A tryptophan on one strand of the target, a HutD family protein from Myroides, marks the binding site, which also includes an arginine, two tyrosines and several acidic residues.

Target sequence: MHIEFIQKETVTANQWSGGQTREYSIYPKMALYADRKFAFRISSATIETIPSEFTKFEGYHRYLAMLDGKLDLTINGVDQHYENHELFTFKSTDTITSYSKGTDFNLMLQDTIVDEVVAVRQEPFQTNQPFIMLFALAAGEVVINTQSFDMQLWDCILITNEEEQTVEVQVNQPTIVGYWSMPEIK

Starting minibinder, 64 residues: MERFPSLSPEEREEVERLAAENERFFAEHPEAVARVLADPGFPPSPEGYPLAALREAIEAYLRR

Every structure and every effect on binding described here comes from computation, not from measurement.

In the starting design, binder residues 3 to 6 lie against the target's Lys70, Asp72, Asp79, His81 and Tyr99. A second binder segment, residues 43 to 51, runs past target Trp16 and makes backbone hydrogen bonds with the target's Pro51, Glu53 and Thr55. Each mutant is built on, and compared with, the baseline, meaning the best design so far.

## Mutant 1: L51W

L51W ranks better than the starting design and becomes the baseline. The leucine, in the binder's third helix, rests against target Pro51 and Glu53. Tryptophan keeps both the packing and the backbone hydrogen bond with Pro51, reaches target Thr97 and hydrogen-bonds to Glu53. Its broad ring and NH donor probably outweigh two losses: binder Ala19 leaves target Tyr99, and binder Tyr49 gives up its side-chain hydrogen bond to Glu53.

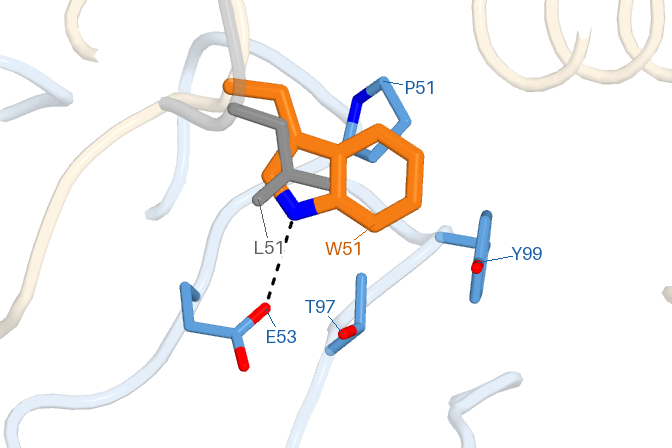
L51W, with the old side chain in gray, the new one in orange, and target Pro51, Glu53, Thr97 and Tyr99 in blue. Only one of the repeated predictions is pictured each time, with dashes for its possible hydrogen bonds; only those that persist from model to model count as bonds in the text.

## Mutant 2: P43N

P43N ranks far worse and is dropped. Binder Pro43 sits in a loop and only grazes target Thr55, and the mutant cannot be placed reliably on the target. So slight a contact does not explain so large a fall.

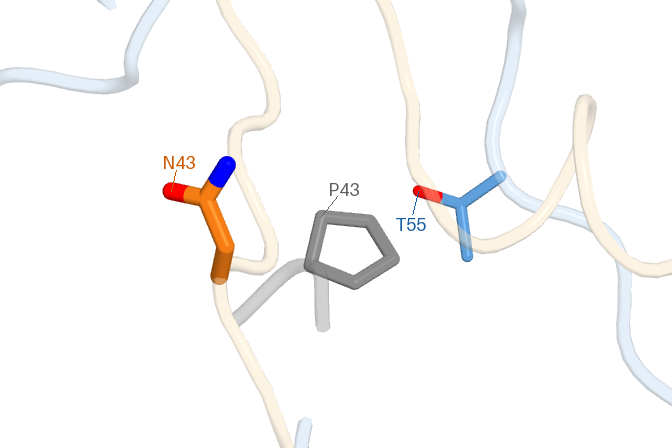
P43N superimposed on the baseline pose, beside target Thr55.

## Mutant 3: Y49L

With Y49L the design ranks worse, so tyrosine stays. Tyr49, on the binder's strand, pairs with the backbone of target Glu53 and also packs against that residue. Leucine preserves only the pairing, and binder Glu47 and Trp51 lose hydrogen bonds to target Thr55 and Glu53, respectively. A new contact between binder Pro50 and target Trp16 apparently cannot make up for the missing ring.

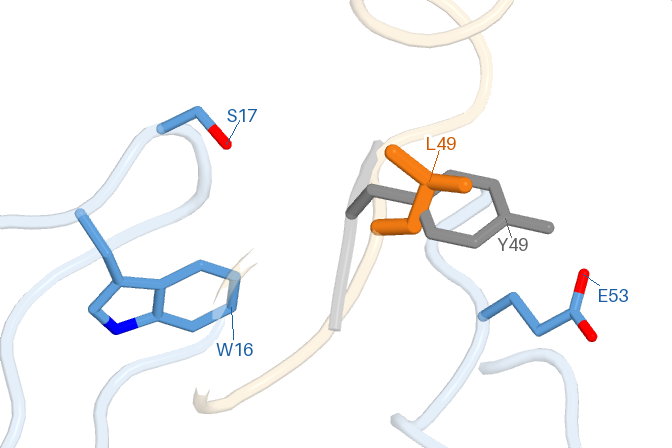
Y49L with target Trp16, Ser17 and Glu53.

## Mutant 4: A34E

A34E leaves the ranking essentially unchanged and is not kept. At this position in the binder's second helix, neither alanine nor glutamate makes lasting contact with the target, which probably leaves the added charge little to act on.

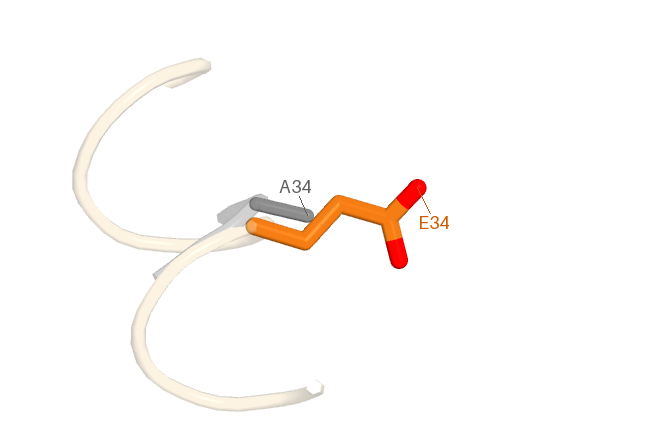
A34E, with no target residue near enough to show.

## Mutant 5: E21A

E21A ranks about level with the baseline, which stands. Neither side chain at this position in the binder's first helix engages the target steadily, so the charge seems dispensable.

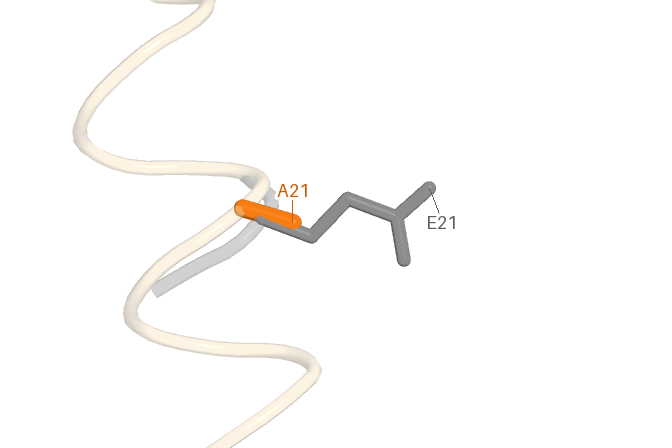
E21A, with no target residue within drawing range.

## Mutant 6: N22Y

N22Y ranks better and is carried forward. The asparagine, one step further along the same helix, has no stable partner on the target, whereas the longer tyrosine reaches target Pro51. Aromatic rings pack well against proline, a likely source of the gain. Binder Pro46 also picks up a contact with target Ala34 and a backbone hydrogen bond to target Arg36.

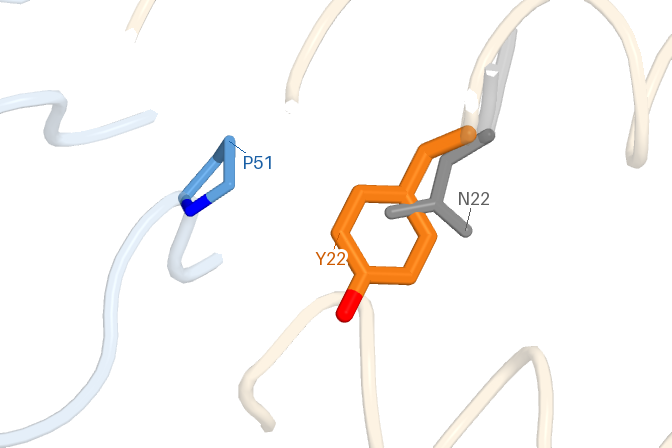
N22Y beside target Pro51.

## Mutant 7: P5Y/Y49I

The double change P5Y/Y49I ranks far worse, and neither part is kept. In the binder's opening loop, Tyr5 retains proline's contact with target His81 and adds a backbone hydrogen bond to target Asp72. Binder Ile49, like leucine before it, pairs with target Glu53 without packing against it. Other contacts rearrange, and binder Pro46 loses its two recent gains. Removing the ring at position 49 plausibly contributes, but its share cannot be separated from that of P5Y.

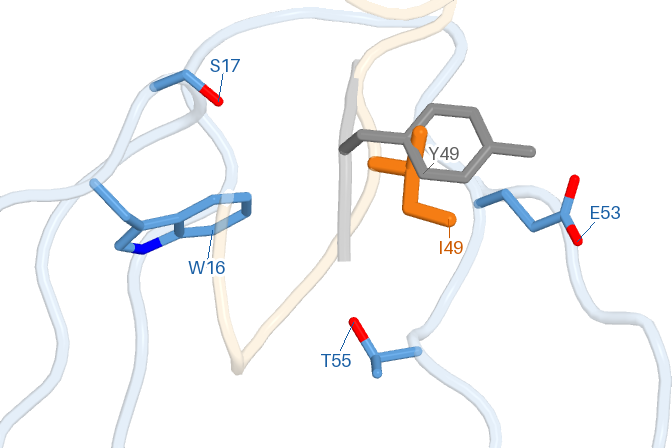
Y49I with target Trp16, Ser17, Glu53 and Thr55.

## Mutant 8: P43N/I58V

P43N/I58V ranks better, and both changes enter the baseline. Binder Asn43 hydrogen-bonds to target Thr55, which proline only brushed, while position 58 in the third helix has no steady contact before or after. Along the binder loop, Ser45 gains a backbone hydrogen bond to Thr55, Pro46 meets target Arg41, and Glu47 hydrogen-bonds to target Thr21. In exchange, Ser45 releases target Trp16 and Ser17, and Pro46 leaves target Ala34.

The same P43N ranks far worse in mutant 2, which lacks Tyr22 and Val58. Its effect therefore seems to depend on the surrounding sequence, and neither change here earns the credit alone.

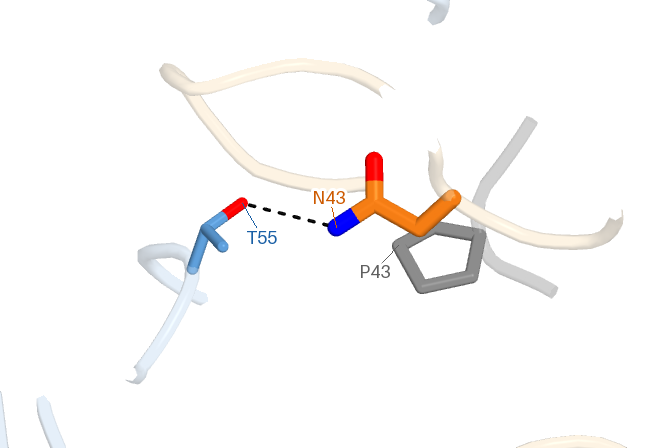
P43N next to target Thr55.

## Mutant 9: F4V

F4V ranks far worse and is discarded. Phe4, in the binder's opening loop, lies against target Asp72 and Tyr99. With valine, no dependable pose emerges. The short, branched side chain may be unable to cover the surface that the ring does.

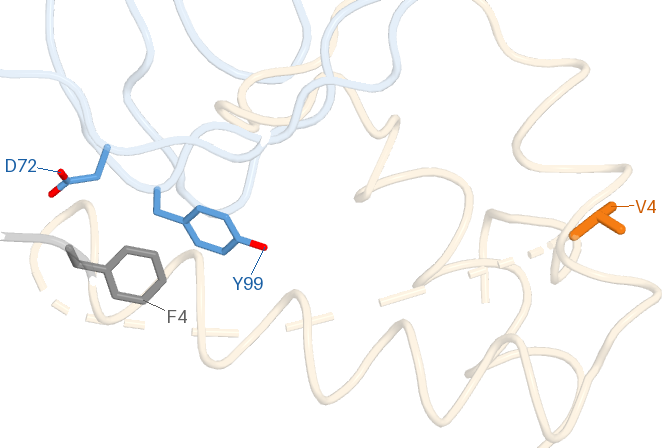
F4V overlaid on the baseline pose, with target Asp72 and Tyr99.

## Mutant 10: F4Y/G48N

F4Y/G48N ranks far worse, leaving the baseline in place. Binder Tyr4 holds neither of phenylalanine's contacts. On the binder's strand, Asn48 trades glycine's backbone hydrogen bond to target Thr55 for glancing contact with target residues 53 to 56. The binder shifts, and its Ser6, Asn43 and Glu47 lose contacts with target Lys70, Thr55 and Trp16, respectively. Either the added hydroxyl or crowding where glycine had no side chain could be responsible.

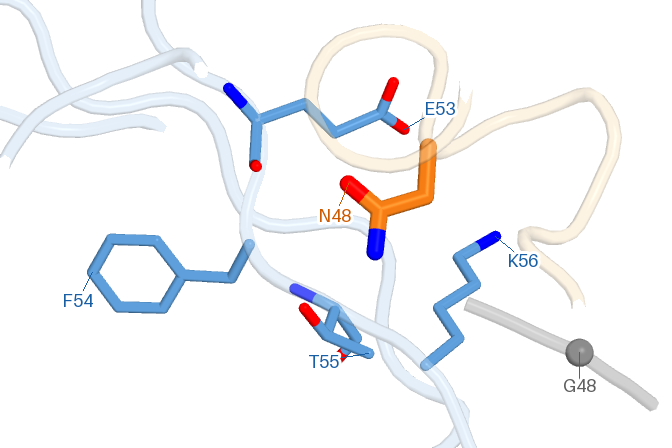
G48N, with the old binder superimposed on the new pose, near target Glu53, Phe54, Thr55 and Lys56.

## Mutant 11: F4R

With F4R the design ranks far worse, and phenylalanine remains. Arginine could in principle pair with target Asp72, yet the mutant has no reliable placement. A flexible, charged chain appears to be a poor substitute for a flat ring against Asp72 and target Tyr99.

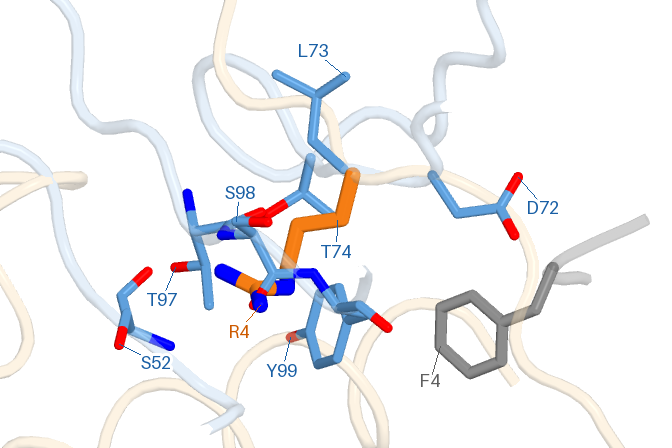
F4R overlaid on the baseline pose, with target Ser52, Asp72, Leu73, Thr74, Thr97, Ser98 and Tyr99.

## Mutant 12: E47R

The charge reversal E47R ranks far worse and is rejected. From the binder's loop, Glu47 nestles against target Trp16, Thr21 and Ala45, hydrogen-bonds to Thr21, forms a salt bridge with target Arg41 and pairs with the backbone of target Thr55. It also lies near the like charge of target Asp104.

Arginine forms a salt bridge with Asp104 but loses the links to Thr21, Arg41 and Thr55, and approaches the positive target Arg62. Relieving one repulsion seems to cost a more valuable network.

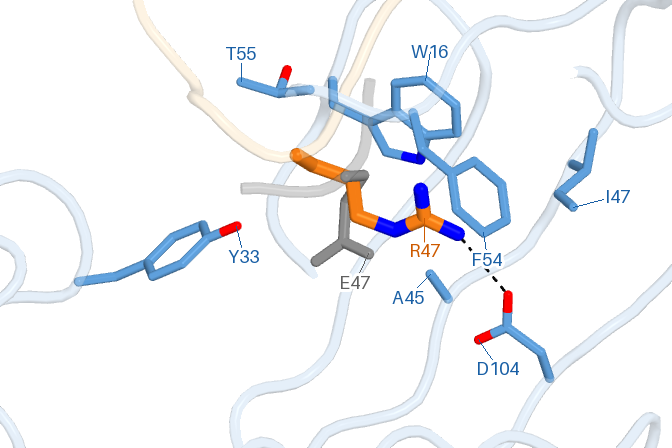
E47R among target Trp16, Tyr33, Ala45, Ile47, Phe54, Thr55 and Asp104.

## Mutant 13: F4H/E47Q

F4H/E47Q ranks worse and is not adopted. Binder His4 still lies against target Asp72 and Tyr99, with a smaller, more polar ring. Binder Gln47 keeps the backbone pairing with target Thr55 and hydrogen-bonds to target Asp104, but loses glutamate's ties to target Arg41 and Thr21. Either change, or both, may account for the decline.

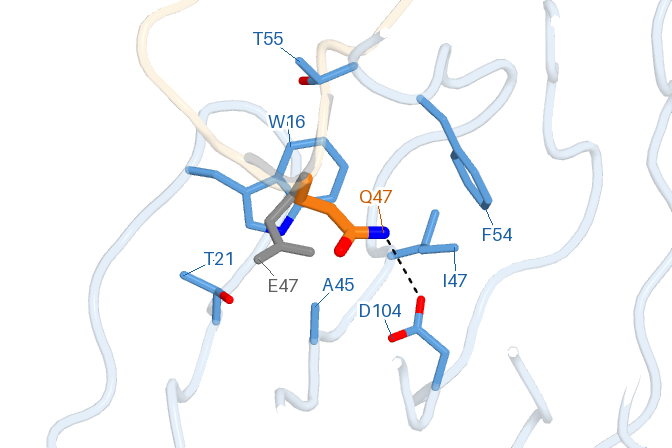
E47Q among target Trp16, Thr21, Ala45, Ile47, Phe54, Thr55 and Asp104.

## Mutant 14: F4L/E47R

F4L/E47R ranks far worse, so the baseline holds. Binder Leu4 touches the same target residues as phenylalanine. Binder Arg47 again bridges to target Asp104, and adds packing against target Ile47 and Phe54, while giving up the target's Arg41, Thr21 and Thr55. Because E47R alone produces a large fall, this mutant says little about leucine.

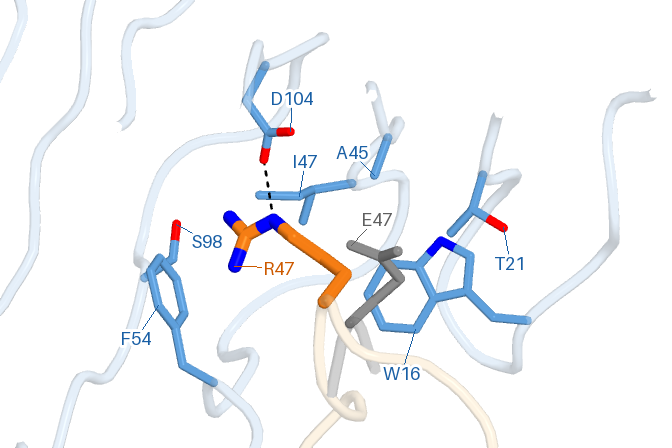
E47R with target Trp16, Thr21, Ala45, Ile47, Phe54, Ser98 and Asp104.

## Mutant 15: E23A/Y49Q

E23A/Y49Q ranks far worse and is set aside. Glu23, in the binder's first helix, only skims target Tyr99, whereas binder Tyr49 both pairs with and packs against target Glu53. The mutant gives no trustworthy pose. Loss of the tyrosine is the likelier cause, given Y49L, although E23A is not tested alone.

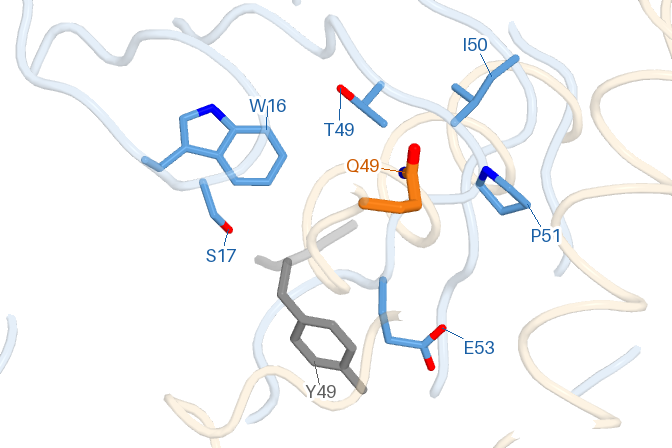
Y49Q superimposed on the baseline pose, with target Trp16, Ser17, Thr49, Ile50, Pro51 and Glu53.

## What the target favors

The best design is mutant 8, which carries L51W/N22Y/P43N/I58V. It ranks far better than the start, and its interface is predicted with confidence.

Final sequence: MERFPSLSPEEREEVERLAAEYERFFAEHPEAVARVLADPGFNPSPEGYPWAALREAVEAYLRR

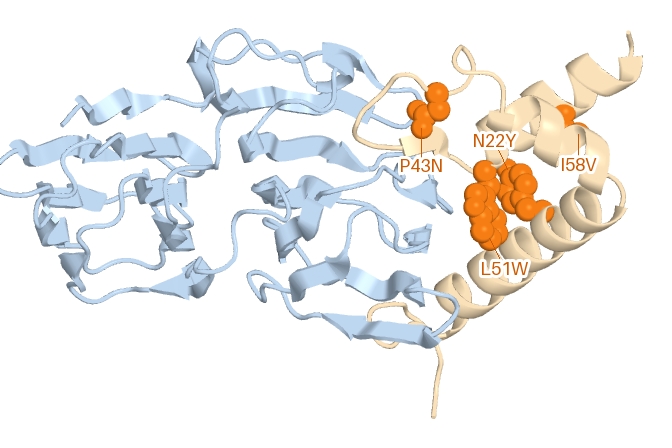
The final complex, with the target in pale blue, the binder in pale orange and the side chains that differ from the start as orange spheres.

The predictions favor a binder that pairs its backbone with the target's Pro51, Glu53 and Thr55 and surrounds that pairing with aromatic side chains. Binder Tyr49 covers target Glu53, binder Trp51 spans target Pro51 and Thr97, and binder Tyr22 adds to the packing on Pro51. They also favor phenylalanine at binder position 4, against target Asp72 and Tyr99, and glutamate at position 47, beside target Trp16 and bonded to target Arg41 and Thr21. Binder Asn43 is supported only in the company of Tyr22 and Val58, and keeping Gly48 is prudent, though its role is not isolated.

The changes to avoid in the binder are valine or arginine at position 4, a positive charge at 47 and loss of the ring at 49. The changes tried at positions 21 and 34, which make no steady contact with the target, offer no predicted gain.